Mutating a nanobody against a DUF4258 domain-containing protein

The target, a DUF4258 domain-containing protein from Betaproteobacteria: MGMPNQPLPFKLNDVNLLRLIREAAADTARVFITKHAKQRMRERKITPTQVHDCLRRGNVSEPAHATAKGDWQCSITWRNAGDEITVVTVLMRDENGDWVVVVTVF

The starting binder, a nanobody: QVQLVESGGGLVQAGGSLRLSCAASGRISIRLDNGWFRQAQGKEREFVATIERSDGSTYYTNSVKGRFTISRDDATNTVYLQMNSLKPEDTAIYYCAAIIYSESDISTDEDDYDYWGQGTQVTVSS

A model of the two together, with the target as the first chain:
């Protein structure tokens, strides 16, 4: 029988996925930005602060879907001060809780 | 965020064995795709082995197949590289590396790896 570190629930829609992402992203230690996303941030002059704000305040712009590896992905877009950023985000769950991975930005 | 610390390097005679360890330390427990790379003096860093977090699948560069084994102990969050039948050509700095997330099944390109250890020297004398 499964333990707390089982894959995420079968029916994660946009609302529930966004809620989980926001809950995890409230702690910046639970947010990981991939090397690719960091490279994209440099190209687009997007700061880590903007990425974290997007995770906490943005809205789903590409629908929630399960990945081949059993995680959940969506795109989140946030507009602030004339800037608009989109963060491609994967929610991963393990024995210690939920983690947010920023896969790319644009 | 993720710290990788290699250990187990050293000097060994040709034909010998050595086991490298890579501990993912800190308060983070994310299960990662892990890889080993190596860099001989004067050469580019090259892929050695990888183990996938999802199903434990492994992949090796041709020069080490049958001699090296990558494995992972999820309970201790530690990745190993068992190196048998060592040759002088295996002399290098060995780096542990990790990918947080990838859609690829196997990643042999160092540019795909997000975190790197500081490296551990392996020297194989003839």
């Amino acid at each position: 029988m499964g333990m707390p570190n089982q894959p995420l629930p079968f029916k994660l829609n946009d609302v529930n996925l966004l809620r989980l992402i926001r809950e995890a992203a409230a702690d910046t230690a639970r947010v990981f930005i991939t090397k690719h996303a960091k490279q994209r941030m440099r190209e687009r002059k997007i700061t880590p602060t903007q990425v974290h704000d997007c995770l906490r305040r943005g809205n789903v712009s590409e629908p929630a879907h399960a990945t081949a590896k059993g995680d959940w992905q969506c795109s989140i877009t946030w507009r602030n001060a004339g800037d608009e950023i989109t963060v491609v985000t994967v929610l991963m769950r393990d024995e210690n809780g939920d983690w947010v991975v920023v896969v790319t930005v644009f | 965020q993720v710290q990788l610390v290699e250990s187990g390097g050293g000097l060994v005679q040709a034909g010998g064995s050595l086991r490298l360890s890579c501990a993912a330390s800190g308060r983070i427990s994310i299960r990662l795709d892990n890889g080993w790379f190596r860099q001989a003096q004067g050469k580019e860093r090259e892929f050695v082995a990888t183990i996938e977090r999802s199903d434990g699948s492994t992949y090796y560069t041709n020069s080490v197949k049958g001699r090296f084994t990558i494995s992972r102990d999820d309970a201790t969050n530690t990745v190993y590289l068992q190196m048998n039948s060592l040759k002088p050509e295996d002399t290098a700095i060995y780096y542990c590396a990790a990918i947080i997330y990838s859609e690829s099944d196997i990643s042999t390109d160092e540019d795909d790896y997000d975190y790197w250890g500081q490296g551990t020297q392996v020297t194989v004398s003839s």

Residues are numbered sequentially along each chain, not by an antibody scheme. All structures and outcomes were computed rather than measured.

The site spanned several target strands and their surroundings. The binder's CDR1 loop met target F32, D94, N96 and W99, while its CDR3 lay against target T67, V90, M92, V101 and V103. Target K35, K69 and D71 supplied salt bridges. The starting design served as the current lead until a variant beat it.

Trial 1 scored Y101G+S104V, and the predicted verdict was strongly detrimental. Binder Y101 had hydrogen-bonded to target T67 and rested against V90, M92 and V103, whereas binder S104 only grazed target K69. The variant could not be placed reliably, so blaming the lost ring is an inference.

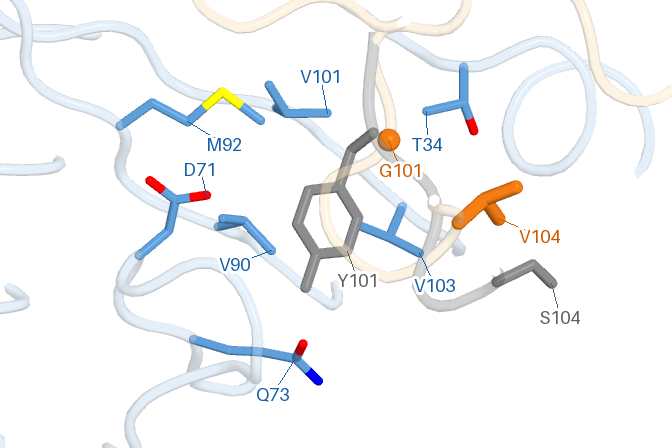
Y101G+S104V, with old side chains in gray, new ones in orange and target residues, including V90, M92 and V103, in blue. Only one of the repeated predictions is pictured each time, with dashes for its possible hydrogen bonds; some don't hold up in repeat predictions, and the text doesn't count them.

For I30T+Y115L in trial 2, predicted binding was higher, and this became the current lead. Binder I30 had leaned on target F32 and W99. Threonine kept the backbone hydrogen bond to target D94 and added bonds to D94 and E95, while binder position 115 lost only a glancing contact. A hydroxyl plausibly suited this acidic loop, although neither mutation was tested alone.

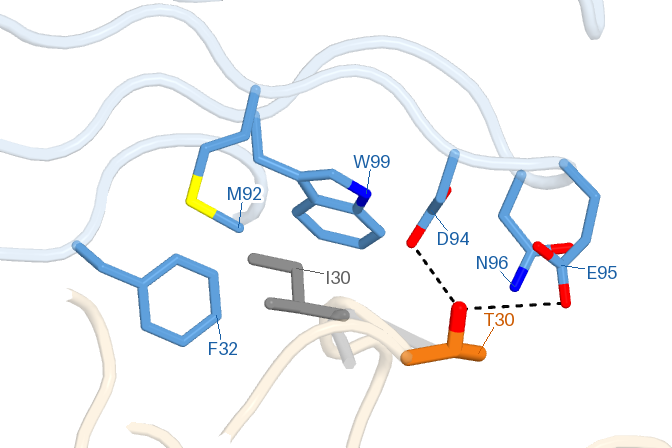
I30T among target F32, D94, E95 and W99.

The short version for S29D in trial 3 was likely worse binding. Serine had hydrogen-bonded to target D94 and touched W99. Aspartate lost both interactions and put a negative charge beside D94, suggesting repulsion.

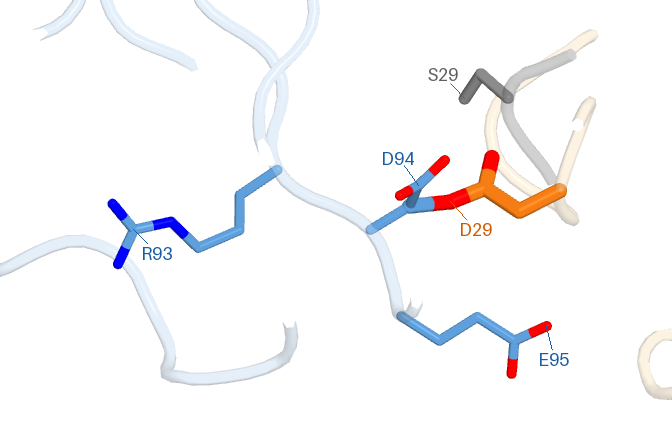
S29D near target D94 and E95, with the old binder laid onto the new pose.

Trial 4, S29N+D33Q+E103R, was worth a look because it hardly moved predicted binding. Binder N29 traded the hydrogen bond to target D94 for packing against F32, M92 and W99, perhaps an even exchange. The other two positions made little contact before or after.

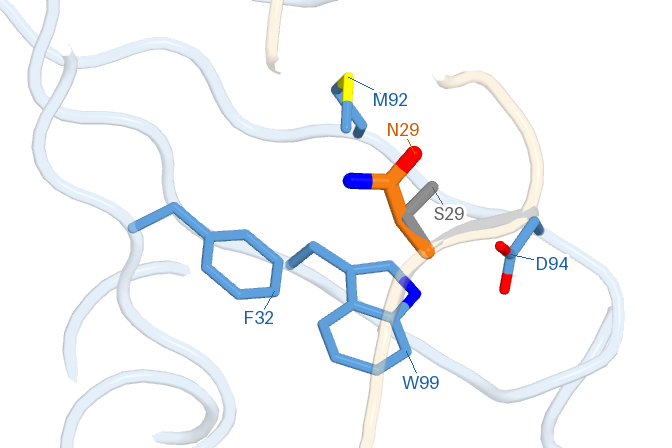
S29N among target F32, M92, D94 and W99.

Predicted affinity after E103Y in trial 5 improved, and the variant became the current lead. Glutamate had only brushed target K69, but tyrosine hydrogen-bonded to target Q73 and lay against Q73 and V103. A ring with a polar tip apparently suited this partly polar, partly hydrophobic patch. Binder D33 and E52 also regained salt bridges to target K69 that had vanished in trial 2.

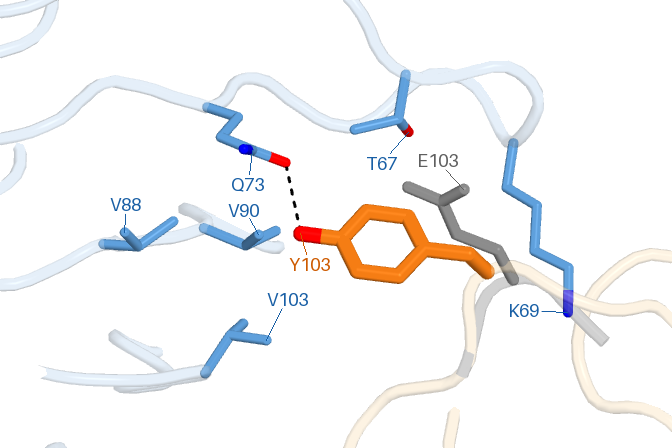
E103Y beside target K69, Q73 and V103.

Scoring of E52S in trial 6 placed its predicted binding about level with the current lead. Serine gave up the salt bridge to target K69, which therefore seemed dispensable, perhaps because binder D33 also paired with that lysine.

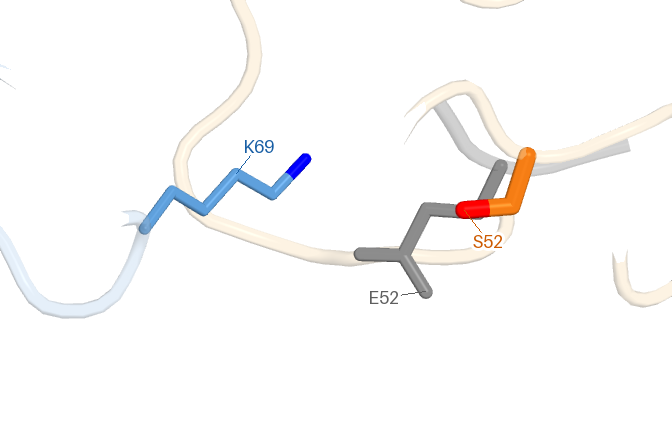
E52S near target K69.

Trial 7 scored T30I+R53Y+Y101F, and the computed verdict was heavily detrimental. Binder position 30 lost its hydrogen bonds to target D94, and position 53 its salt bridge to target D71. Binder F101 still packed against the strands but, lacking a hydroxyl, no longer bonded to target T67 and D71. Any of these polar losses could have contributed.

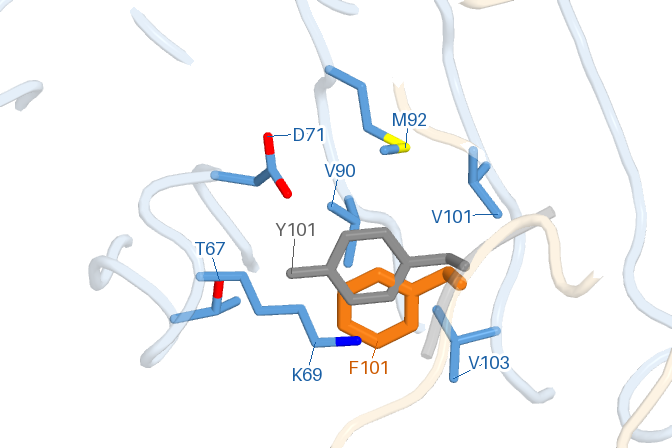
Y101F among target T67, D71, V90 and V103.

For Y101N+D111Y in trial 8, modelled binding was far lower. Asparagine, though polar, was presumably too short to replace tyrosine's bonds to target T67 and D71 or its cover over V90 and M92. Binder position 111 also lost its charge and its salt bridge to target K35.

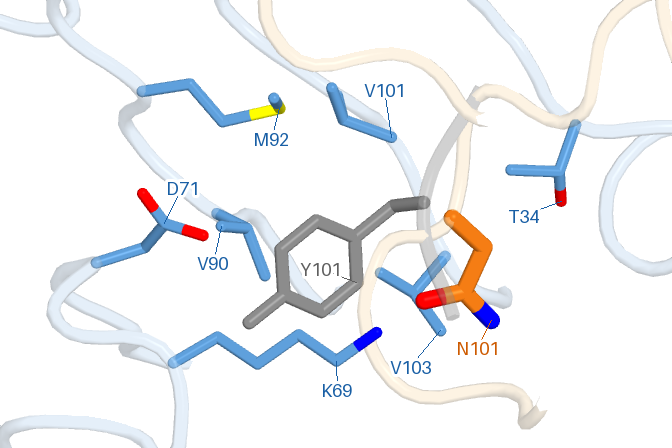
Y101N near target D71, V90 and M92.

In short, Y103N+S104I+D111S in trial 9 was predicted to bind worse. Binder N103 let go of target Q73 and V103, binder I104 lost a backbone hydrogen bond to target K69, and binder S111 could not form the salt bridge to target K35. The cost could not be divided among them.

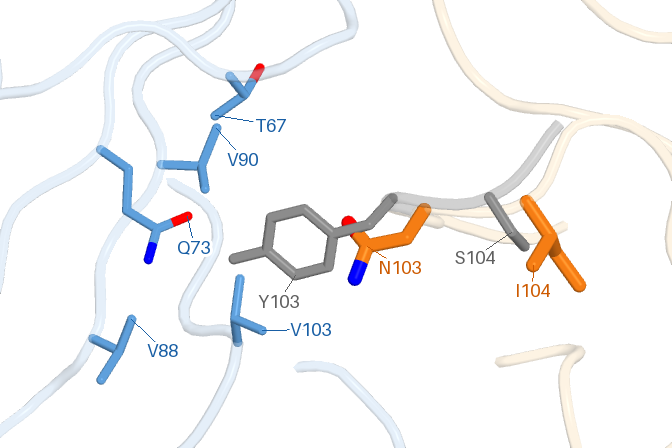
Y103N+S104I with target T67, Q73 and V103.

Trial 10, R27E+Y103H, deserved a look because it greatly impaired predicted binding. Reversing the charge at binder position 27 removed a salt bridge to target D27, though it also ended a like-charge approach to target R30. Histidine kept the hydrogen bond to target Q73 but not tyrosine's packing. Binder S29 and T30 also lost bonds to target D94, suggesting a wider disturbance of CDR1.

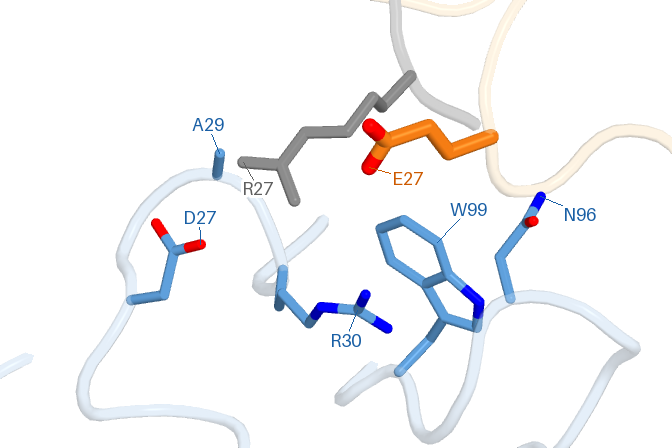
R27E near target D27, R30, N96 and W99.

Expected affinity after E110R in trial 11 was essentially unchanged. Either side chain only skimmed target K35, probably too loosely for its charge to matter.

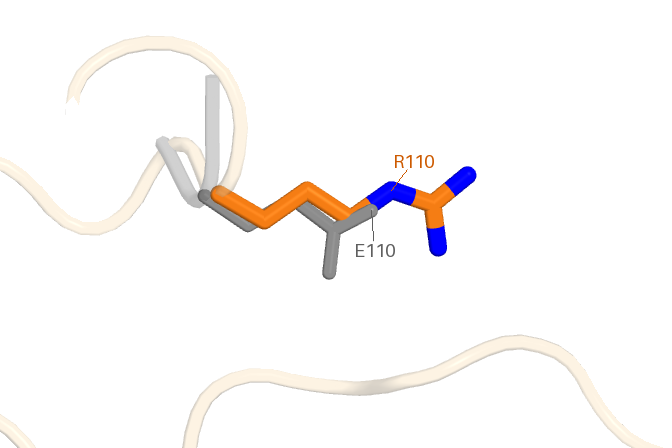
E110R, with no target residue close enough to draw.

Scoring of R27V+D33G+Y103P in trial 12 put its predicted binding below the current lead. The first two mutations removed salt bridges to target D27 and K69, and proline gave up the hold on target Q73 and V103. New contacts, including a salt bridge from binder D105 to target K69, apparently did not compensate.

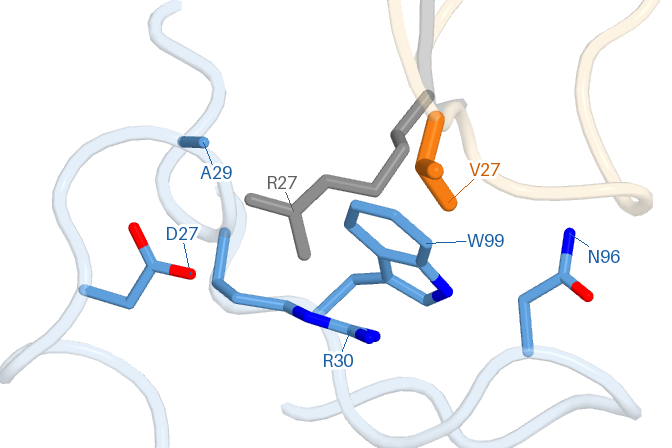
R27V near target D27, N96 and W99.

Trial 13 scored R53F+D105Y, and the predicted effect was inconsequential. Binder R53 had paired with target D71 while sitting near the like-charged target K69, so phenylalanine may have removed an attraction and a repulsion together. Binder Y105 settled against that lysine, with no net benefit for the pair.

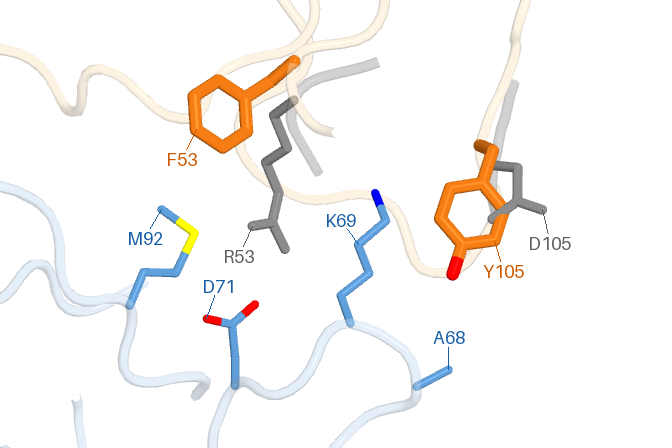
R53F+D105Y with target K69 and D71.

For L32Y+E52S+R53K in trial 14, predicted binding was higher, and the variant became the current lead. None of the new side chains held a steady target contact. Salt bridges from binder E52 to target K69 and binder R53 to target D71 disappeared, as did that arginine's unfavorable approach to K69. Elsewhere, binder R27 gained packing against target A29, and binder S29 lost its bond to target D94. These contacts did not clearly explain the gain.

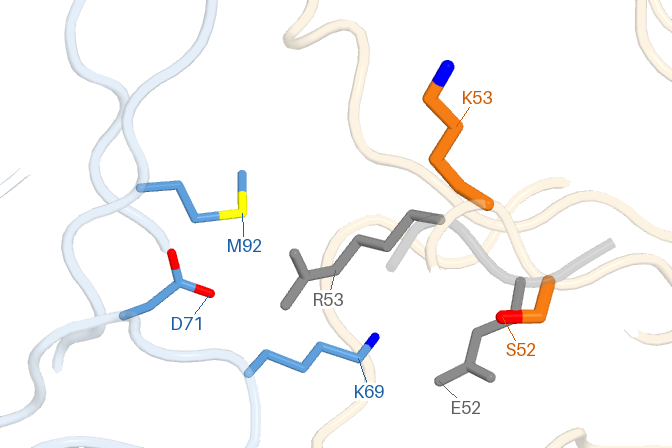
E52S+R53K with target K69, D71 and M92.

The short version for I28T+Y101N+Y103T in trial 15 was likely much worse binding. Binder T28 left target F32 for a backbone bond to N96. Binder N101 lost tyrosine's hydrogen bonds and its packing over target V90, M92 and V101, while binder T103 kept target T67 but lost Q73. The smaller polar side chains probably left too much hydrophobic surface uncovered.

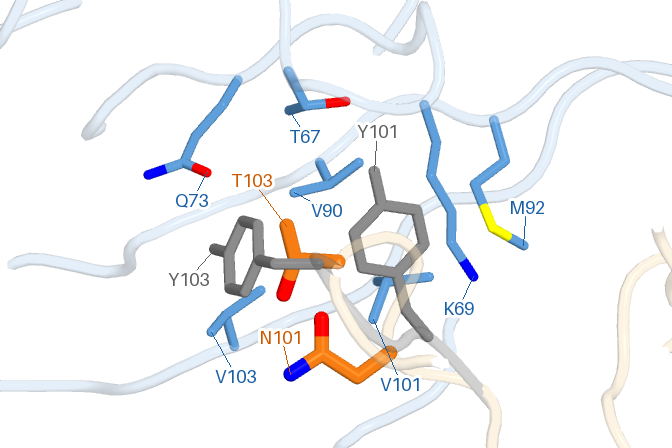
Y101N+Y103T among target T67, Q73, V90 and M92.

Trial 16, Y101P, merited a look because it sharply impaired modelled binding. Tyrosine's bonds to target T67 and D71 and its packing across the strands gave way to a faint touch on target K69. This single mutation isolated the position's importance, although proline may also have distorted the loop.

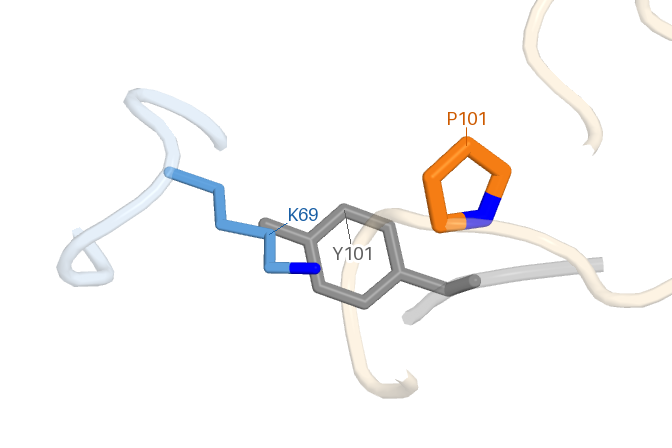
Y101P near target K69, with the old binder laid onto the new pose.

The best design overall came from trial 14 and carried I30T+L32Y+E52S+R53K+E103Y+Y115L. It was predicted to bind far better than the start, with a confidently modelled interface.

Its sequence: QVQLVESGGGLVQAGGSLRLSCAASGRISTRYDNGWFRQAQGKEREFVATISKSDGSTYYTNSVKGRFTISRDDATNTVYLQMNSLKPEDTAIYYCAAIIYSYSDISTDEDDYDLWGQGTQVTVSS

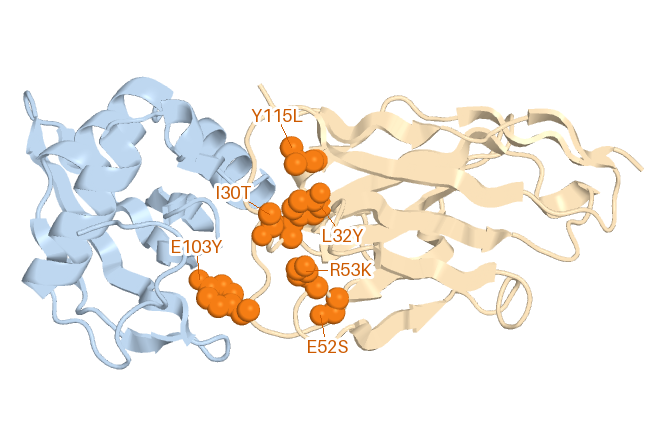
The final complex, with the target in pale blue, the binder in pale orange and the mutated side chains as orange spheres.

Against this target, the predictions favored tyrosines at binder positions 101 and 103, with rings covering the strands and hydrogen bonds reaching target T67, D71 and Q73. Every variant lacking binder Y101 fared far worse, and every replacement of Y103 came in a losing combination. Beside the target's acidic D94 and E95, they favored neutral polar side chains: serine at binder position 29 and, on evidence from combined mutations, threonine at 30.

The best design also kept binder I28 and I100 against target F32, and binder R27, D33 and D111 paired with target D27, K69 and K35, respectively, though none was tested alone. Salt bridges from binder positions 52 and 53 appeared dispensable, and position 110 accepted either charge. Above all, the predictions argued against shrinking either tyrosine, substituting proline for them, or placing a negative charge beside target D94.